# Shaping a nanobody against the ribonuclease P protein

A proline, its rigid ring set in a surface loop, lies at the heart of this binding site. The target is the protein component of ribonuclease P, a tRNA-processing enzyme, from Candidatus Uhrbacteria, and the binder is a nanobody. All structures and binding effects here come from computer prediction, not from experiments.

Target sequence: MRVSFLYYRVMLPYDYRLKKETDIKKLFSKGKGVFDTKVGTKIRKNGLGQTRFVIVVGVKVHKRAFRRNRIRRRVRAILEEHLSHIAPDYDVAIIARPEALTASYKELEVSVLSALKKVGVLDDVPRL

Starting nanobody: EVQLVESGGGLVQAGGSLRLSCVASGITISNHKLAWYRQPPGNERDWVATIYERRTWYADSVKGRFTVSRDNAKNTLYLQMNSLEPEDTATYYCWDELTMIWGQGTLVTVSS

A model of the two together, with the target as the first chain:
């Protein structure tokens, strides 16, 4: 038996979305950033003990909102699956690159997790 | 009914140590993401430390002085507080992220 994505979504204790414009501005102006193949990230400590996300998919990725929203939904699902393993206390932007448009779910997942590892909020878990 | 009960608070001089306990009943917490928060008098509740599996995270203000741990056999979360400072004075709460349940809190007073 394995824990499903639906279980984690239903059991999330709070709204993990970063929504306040002033907090988002601080993240982009003062945050630490890295790039990976499908996404870039920016992070900033928030002092709340709870990590919050904003997912940015700009028109440079695709002009049609339907296509951009598909990427957002996939990134959101990836983050929800892994939220328990992500360090608390950060505001995080996930910024889609054009390469995210044609990525498989698994390719996107690898890139998101790699970017989170590079920026220092996701550690490798020992095998076994 | 599910409960989290903190204990171990009290009055201590600056530089001293205390160990807080949070005993869970009605649930098994061994695979839960658990945290300590504190509320200084007249202030908002601040994050202190989090534990999930073998990983721990700390607020900058307590890093190096506080250690969060748990004993799954006793269904208990701990906070070891060393080198206490007057600014550590607060009511300390344990929190279970999965169930969103808070304990009642235990008061720590650090005198100068």
């Amino acid at each position: 038996m394995r824990v499903s994505f639906l279980y984690y979504r239903v059991m999330l204790p709070y709204d993990y979305r970063l929504k306040k414009e002033t907090d988002i501005k601080k993240l982009f102006s003062k945050g630490k950033g890295v790039f990976d193949t499908k996404v870039g990230t920016k992070i900033r400590k928030n002092g709340l003990g709870q990590t919050r996300f904003v997912i940015v998919v700009g028109v440079k990725v695709h002009k049609r909102a339907f296509r951009r929203n598909r990427i957002r939904r996939r990134v959101r699902a990836i983050l929800e699956e892994h939220l328990s393993h992500i360090a608390p206390d950060y505001d995080v932007a996930i910024i889609a690159r054009p390469e995210a448009l044609t990525a498989s779910y698994k390719e996107l997942e690898v890139s998101v997790l790699s970017a989170l590892k590079k920026v220092g909020v996701l550690d490798d878990v020992p095998r076994l | 009914e599910v409960q989290l009960v903190e204990s171990g608070g009290g009055l201590v001089q600056a530089g001293g140590s205390l160990r807080l306990s949070c005993v869970a009943s009605g649930i098994t917490i061994s695979n839960h993401k658990l945290a300590w928060y504190r509320q200084p008098p007249g202030n908002e509740r601040d994050w202190v430390a989090t534990i999930y599996e073998r990983r721990t995270w700390y607020a900058d203000s307590v890093k190096g002085r506080f250690t969060v741990s748990r004993d799954n056999a006793k269904n208990t979360l701990y906070l070891q507080m060393n080198s206490l400072e007057p600014e550590d004075t607060a009511t300390y709460y344990c929190w279970d992220e999965l169930t969103m349940i808070w304990g009642q809190g235990t008061l720590v007073t650090v005198s100068s």

Residues are numbered sequentially along each chain, not by an antibody scheme. Swaps are always in the nanobody, and each mutant is built from and compared with the best design so far.

## K33Q + Y52H + R55W + L98M

Problem: K33 in CDR1 hydrogen-bonds to the backbone of target S84 and I86. In CDR2, Y52 rests on target S84 and H85, while R55 bonds to the H85 backbone and touches D123. L98 in CDR3 meets target M11. Will the target be bound less tightly after these swaps?

Solution: Yes, far less tightly, by prediction. No reliable pose emerges, and the four swaps cannot be judged separately.

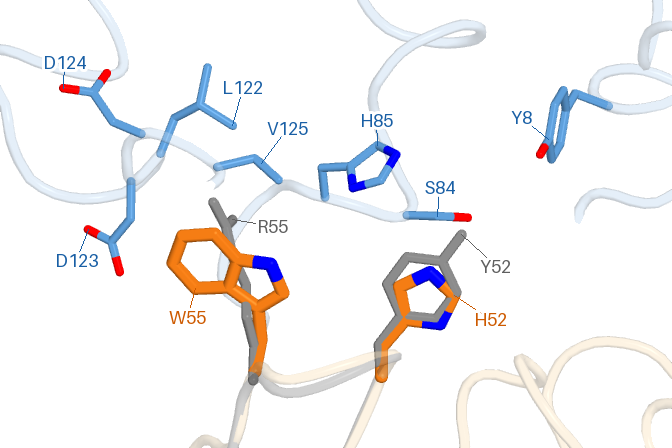
R55W and Y52H on the earlier pose near target S84, H85 and D123, with old side chains gray, new ones orange and target residues blue. Only one of the repeated predictions is pictured each time, with dashes for its possible hydrogen bonds; a bond that most other predictions lack is treated as absent in the text.

## K33Q

Problem: K33, with its bonds to the backbone of target S84 and I86, now changes alone. How does this mutant bind compared with the best design so far?

Solution: It is predicted to bind much more weakly, with no dependable placement. The starting pose may rely on lysine's reach or charge.

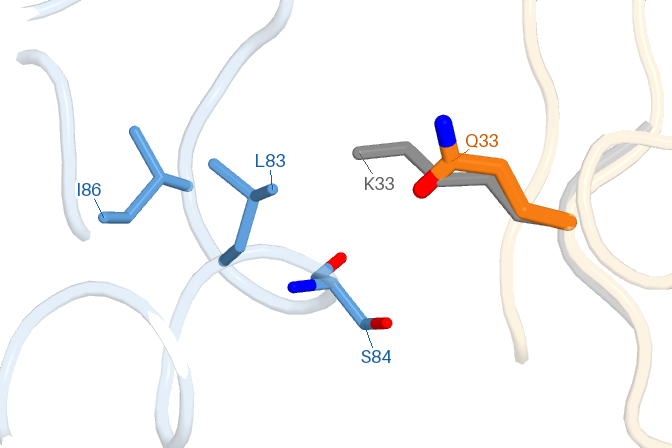
K33Q on the earlier pose, beside target L83, S84 and I86.

## Y52F + R55N

Problem: Y52 lies against target S84 and H85, and R55 contacts H85 and D123. Does binding go up, go down or stay flat?

Solution: Flat, in the prediction. F52 keeps the same contacts, suggesting that the hydroxyl is dispensable. The shorter N55 only grazes the target and nanobody W47 loses target L48, but nanobody E53 gains a possibly compensating hydrogen bond to H85.

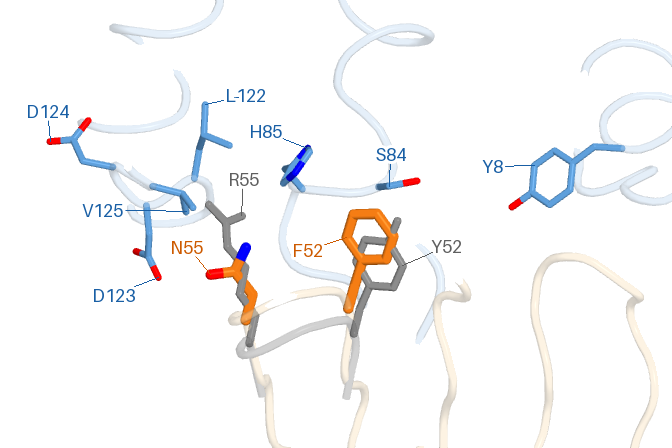
R55N and Y52F near target S84, H85 and D123.

## W57Y

Problem: W57 in CDR2 covers target A87 and P88, the central proline. Is this swap a gain, a loss or neutral for binding?

Solution: A predicted loss, and the pose becomes uncertain. In this design, tyrosine's smaller ring may cover the proline too poorly.

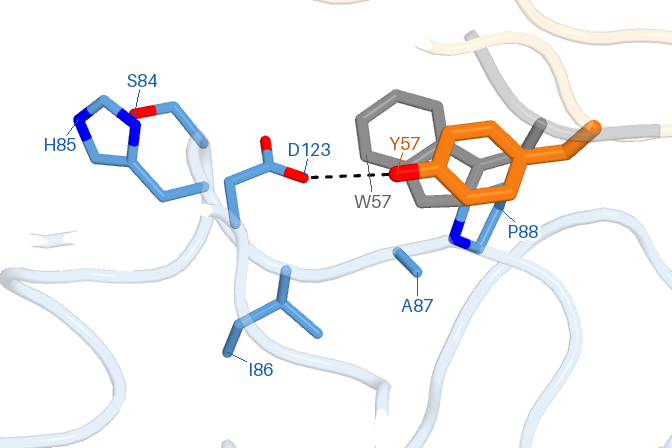
W57Y near target A87, P88 and D123.

## E97Y + M100R

Problem: E97 and M100 in CDR3 both lean on target P13. How would these swaps change engagement with the target?

Solution: They strengthen predicted engagement, and this becomes the best design so far. The pose shifts, Y97 hydrogen-bonds to the backbone of target G49, and R100 forms a salt bridge with target D15. Specific polar pairings probably improve on simple contact with P13, though neither swap can take sole credit.

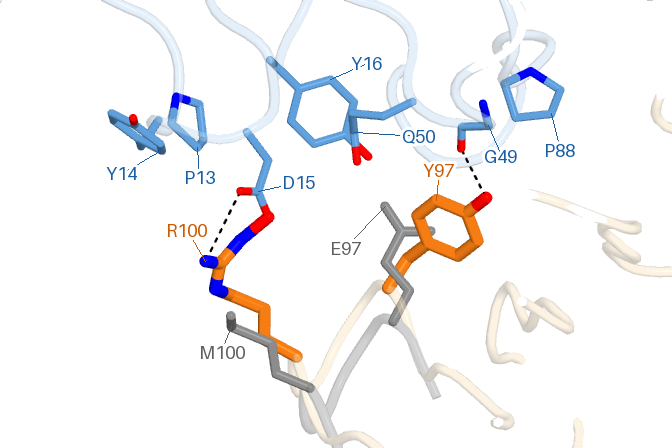
E97Y and M100R near target P13, D15 and G49.

## Y52G

Problem: Y52 sits against target S84 and H85, and glycine removes its side chain entirely. Will the target be bound less tightly?

Solution: No, it is predicted to be bound more tightly, and the swap is carried forward. G52 makes no lasting contact, but nanobody W57 now reaches target D123. Removing the ring may let CDR2 settle closer.

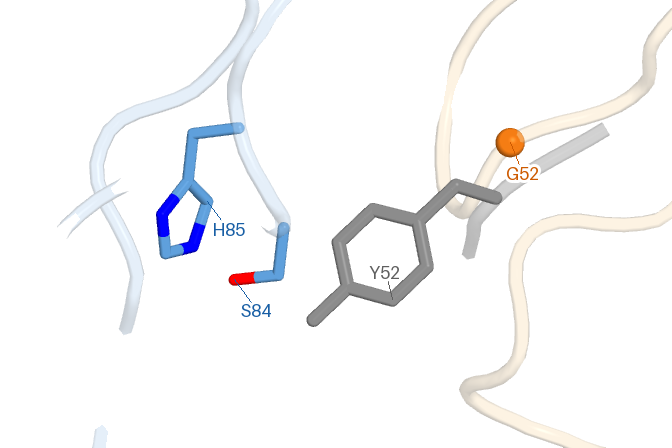
Y52G beside target S84 and H85.

## T50A + R55Y

Problem: In CDR2, T50 touches target P88, and R55 now forms a salt bridge with target D123. How does this mutant bind compared with the best design so far?

Solution: More weakly, according to the model. A50 scarcely reaches P88, and Y55 touches D123 without a charge to pair with it. Either change could be responsible, and new contacts from nanobody K33 to target S84 and P88 do not compensate.

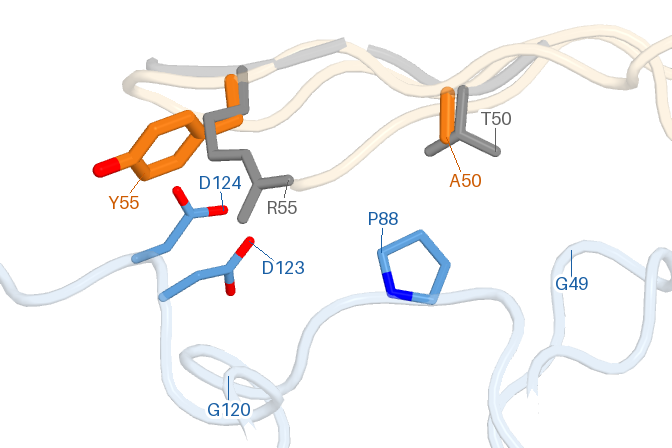
R55Y and T50A near target P88 and D123.

## Y97H

Problem: Y97 hydrogen-bonds to the backbone of target G49. Does histidine send binding up, send it down or leave it flat?

Solution: Down, sharply, in the prediction. H97 only brushes target Y16, G49 and Q50. It can donate a hydrogen bond, but is probably too short to make this one.

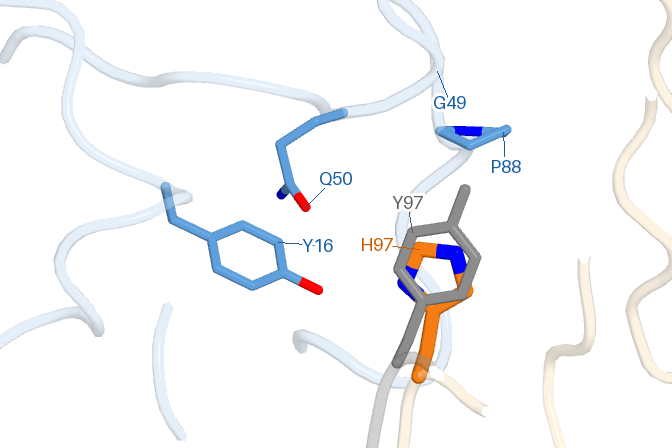
Y97H near target Y16, G49 and Q50.

## K33R + G52L + E53N + Y97N

Problem: K33 bonds to the backbone of target I86 and Y97 to that of G49, while G52 and E53 in CDR2 have no stable contacts. Is this mutant a gain, a loss or neutral?

Solution: A large predicted loss, with a shifted pose. R33 keeps the I86 bond, L52 skims target S84, and N53 stays free. N97 loses the G49 bond, a plausible cause, though not an isolated one.

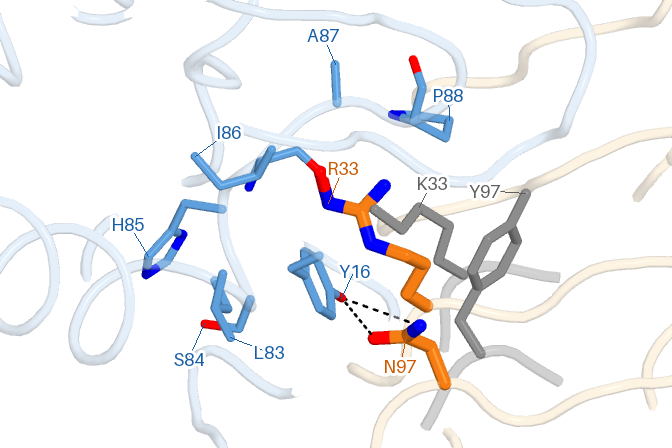
K33R and Y97N near target Y16, I86 and P88.

## K33Q

Problem: With Y52G + E97Y + M100R in place, K33 bonds to the backbone of target I86. How would glutamine change engagement now?

Solution: It leaves predicted engagement about unchanged, and is not kept. Q33 makes the same bond, although nanobody W57 loses target D123. A neutral donor apparently suffices once other contacts support the pose, so a swap's effect depends on its background.

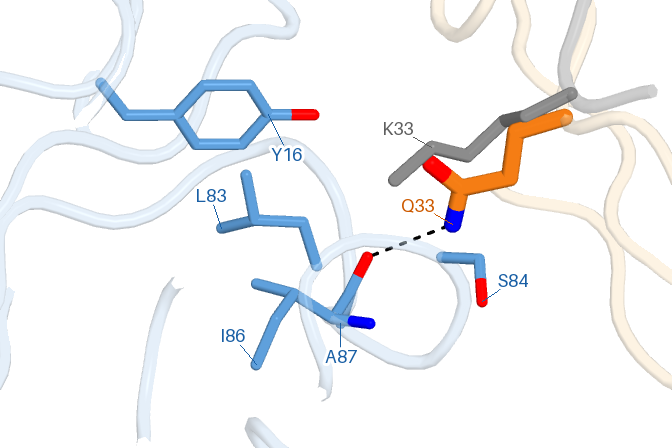
K33Q beside target S84, I86 and A87.

## T50S + E53T + W57L + Y97D

Problem: T50 and W57 share target P88, W57 also meets A87 and D123, E53 is free, and Y97 bonds to target G49. Will the target be bound less tightly?

Solution: Yes, far less tightly in the model, which finds no convincing pose. Smaller side chains around the proline and the missing tyrosine may both contribute.

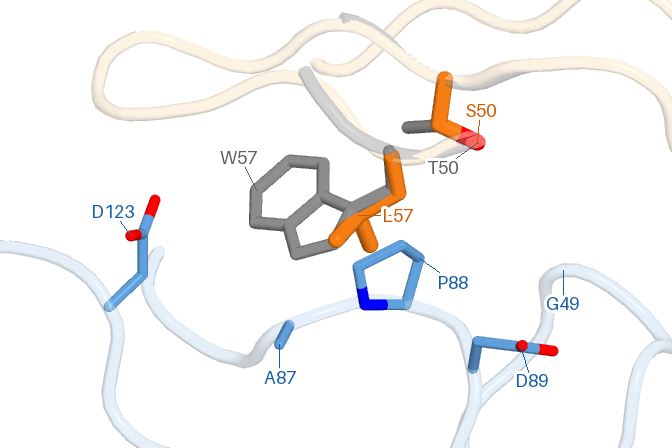
W57L and T50S on the earlier pose, near target A87, P88 and D123.

## K33R + E53M + Y97R + R100V

Problem: K33, Y97 and R100 hold target I86, G49 and D15 respectively, while E53 has no regular partner. How does this mutant bind compared with the best design so far?

Solution: It is expected to bind much more weakly, and cannot be placed reliably. Valine cannot form a salt bridge, so both CDR3 anchors are probably disrupted.

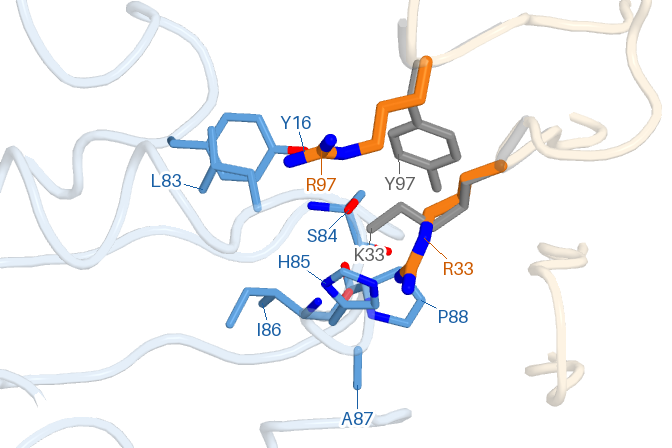
Y97R and K33R on the earlier pose, near target Y16, I86 and P88.

## E53L + R55K + Y97R + R100F

Problem: R55 and R100 pair with target D123 and D15, Y97 bonds to target G49, and E53 is unengaged. Does binding go up, go down or stay flat?

Solution: Steeply down, by prediction, with an uncertain pose. Lysine preserves the charge at 55, so the CDR3 swaps are the likelier culprits.

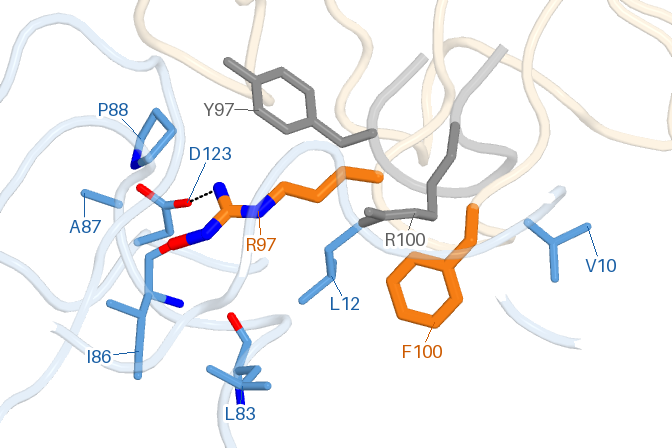
Y97R and R100F with target V10, L12, I86 and P88.

## T50M + E53L + R55S + Y97F

Problem: T50 meets target P88, R55 pairs with D123, Y97 bonds to G49, and E53 has no fixed contact. Is this mutant a gain, a loss or neutral?

Solution: A large computed loss, without a trustworthy pose. Phenylalanine lacks tyrosine's hydrogen-bonding hydroxyl, but the accompanying swaps prevent a clean test of that group.

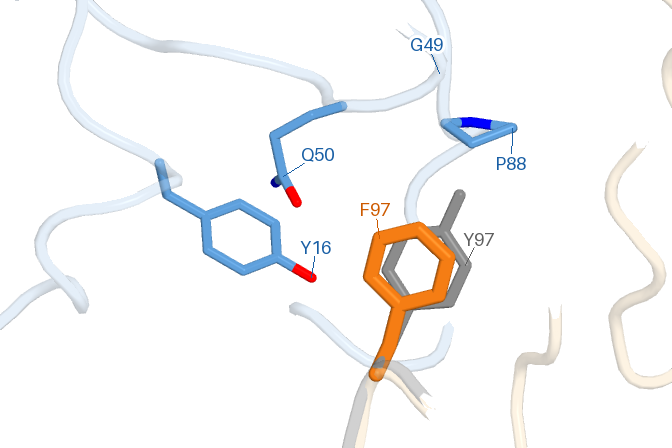
Y97F on the earlier pose, near target G49, Q50 and P88.

## K33E + R55L + W57L + Y97S

Problem: K33 and Y97 bond to the target backbone at I86 and G49, R55 pairs with D123, and W57 spans A87, P88 and D123. How would these swaps change engagement?

Solution: They greatly weaken predicted engagement, leaving no settled pose. Several anchors change together, and glutamate likely cannot stand in for lysine as a hydrogen-bond donor.

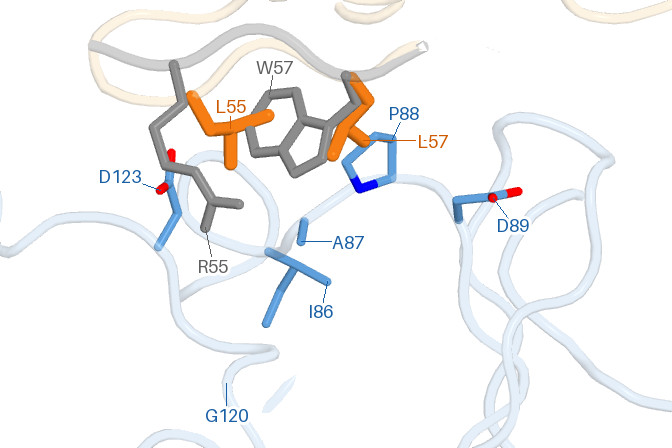
W57L and R55L on the earlier pose, near target A87, P88 and D123.

## Y97L

Problem: Y97, the partner of the target's G49 backbone, becomes a purely hydrophobic residue. Will the target be bound less tightly?

Solution: Yes, much less tightly, by prediction. The pose shifts, leaving L97 in faint contact with target L83 and S84. Nanobody R100 loses target D15 and nanobody Y37 loses its bond to target L48, despite new contacts forming at P13 and S84. Y97 seems to help orient the whole binder.

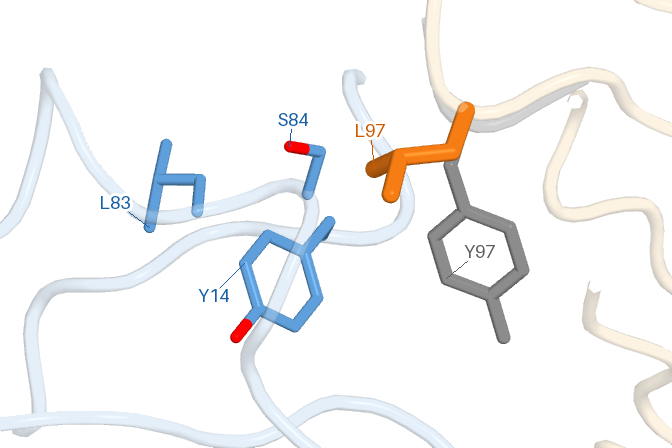
Y97L near target Y14, L83 and S84, with the old binder laid onto the new pose.

## K33Q + E53R + R55H + W57Y

Problem: K33 bonds to target I86, E53 is free, R55 pairs with target D123, and W57 covers A87, P88 and D123. How does this mutant bind compared with the best design so far?

Solution: It is predicted to bind more tightly, and all four swaps are kept. Q33 retains the I86 bond. R53 lies along target S84 and H85 and forms a salt bridge with D124. Target D123 receives hydrogen bonds from Y57 and the backbones of nanobody R53, R54 and H55.

Trading an acid for a base beside two aspartates plausibly helps, and the D123 bond may explain why Y57 is acceptable here. No single swap can be credited.

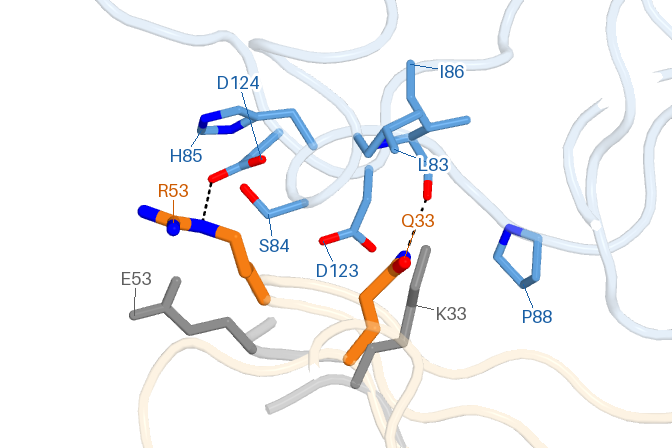
K33Q and E53R near target H85, I86, D123 and D124.

## R53H

Problem: R53 touches target S84 and H85, pairs with D124 and bonds through its backbone to D123. Does binding go up, go down or stay flat?

Solution: Flat, in the model, so R53 stays. H53 loses the salt bridge but keeps the D123 bond and adds one to the S84 backbone. That charge pair therefore appears replaceable.

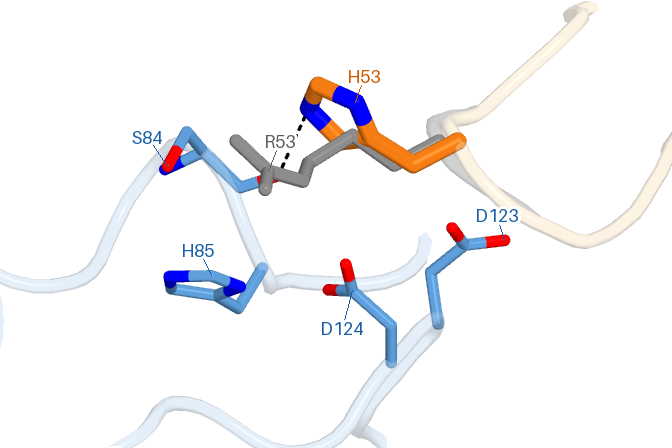
R53H near target S84, H85, D123 and D124.

## Q33K + T50M + G52E + R54N

Problem: Q33 bonds to target I86, T50 meets P88, G52 grazes D123, and R54 in CDR2 bonds to D123 and touches D124. Is this mutant a gain, a loss or neutral?

Solution: A large predicted loss, with no credible pose. M50 may crowd the proline, and adding an acid while removing a base may repel the aspartates.

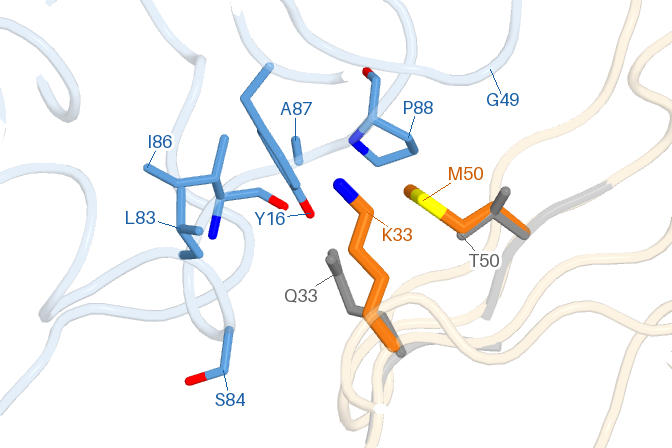
Q33K and T50M on the earlier pose, near target G49, I86 and P88.

## What this target wants

The best design overall carries K33Q + Y52G + E53R + R55H + W57Y + E97Y + M100R. It is predicted to bind far better than the start, with a confidently modelled interface.

Final nanobody: EVQLVESGGGLVQAGGSLRLSCVASGITISNHQLAWYRQPPGNERDWVATIGRRHTYYADSVKGRFTVSRDNAKNTLYLQMNSLEPEDTATYYCWDYLTRIWGQGTLVTVSS

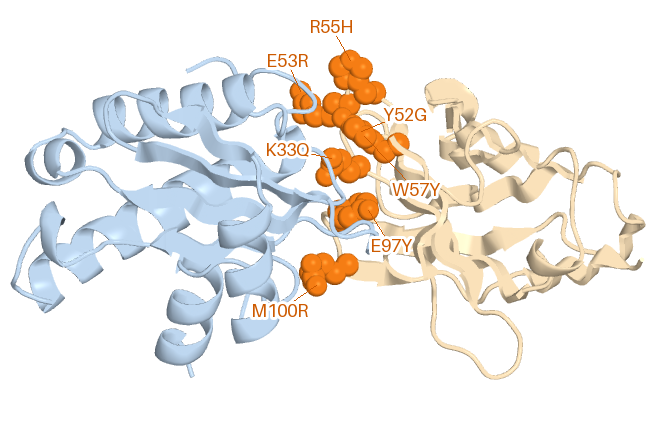
The final complex, with the target pale blue, the binder pale orange and side chains that differ from the start as orange spheres.

The predictions favor hydrogen bonds to the target's loop backbone. Tyrosine at nanobody position 97 reaches target G49, and both single replacements fare far worse. A donor at 33 serves target I86, with glutamine matching lysine only in the improved background. Framework Y37 and W47 add a hold on target L48 and G49.

Around target P88, the models favor threonine at 50 and an aromatic ring at 57, with tyrosine seen to work only alongside other swaps. Glycine is preferred to tyrosine at 52. The target's acids suit arginine at 100 for D15, and a CDR2 with arginine or histidine at 53, R54 and H55 for D123 and D124. Much of that CDR2 bonding runs through its backbone.

The predictions argue against replacing Y97 and, less directly, against refilling position 52, shrinking the side chains over P88 or placing acids near the aspartates. Framework K63 also sits close to the like-charged target K45, a possible repulsion that remains untested.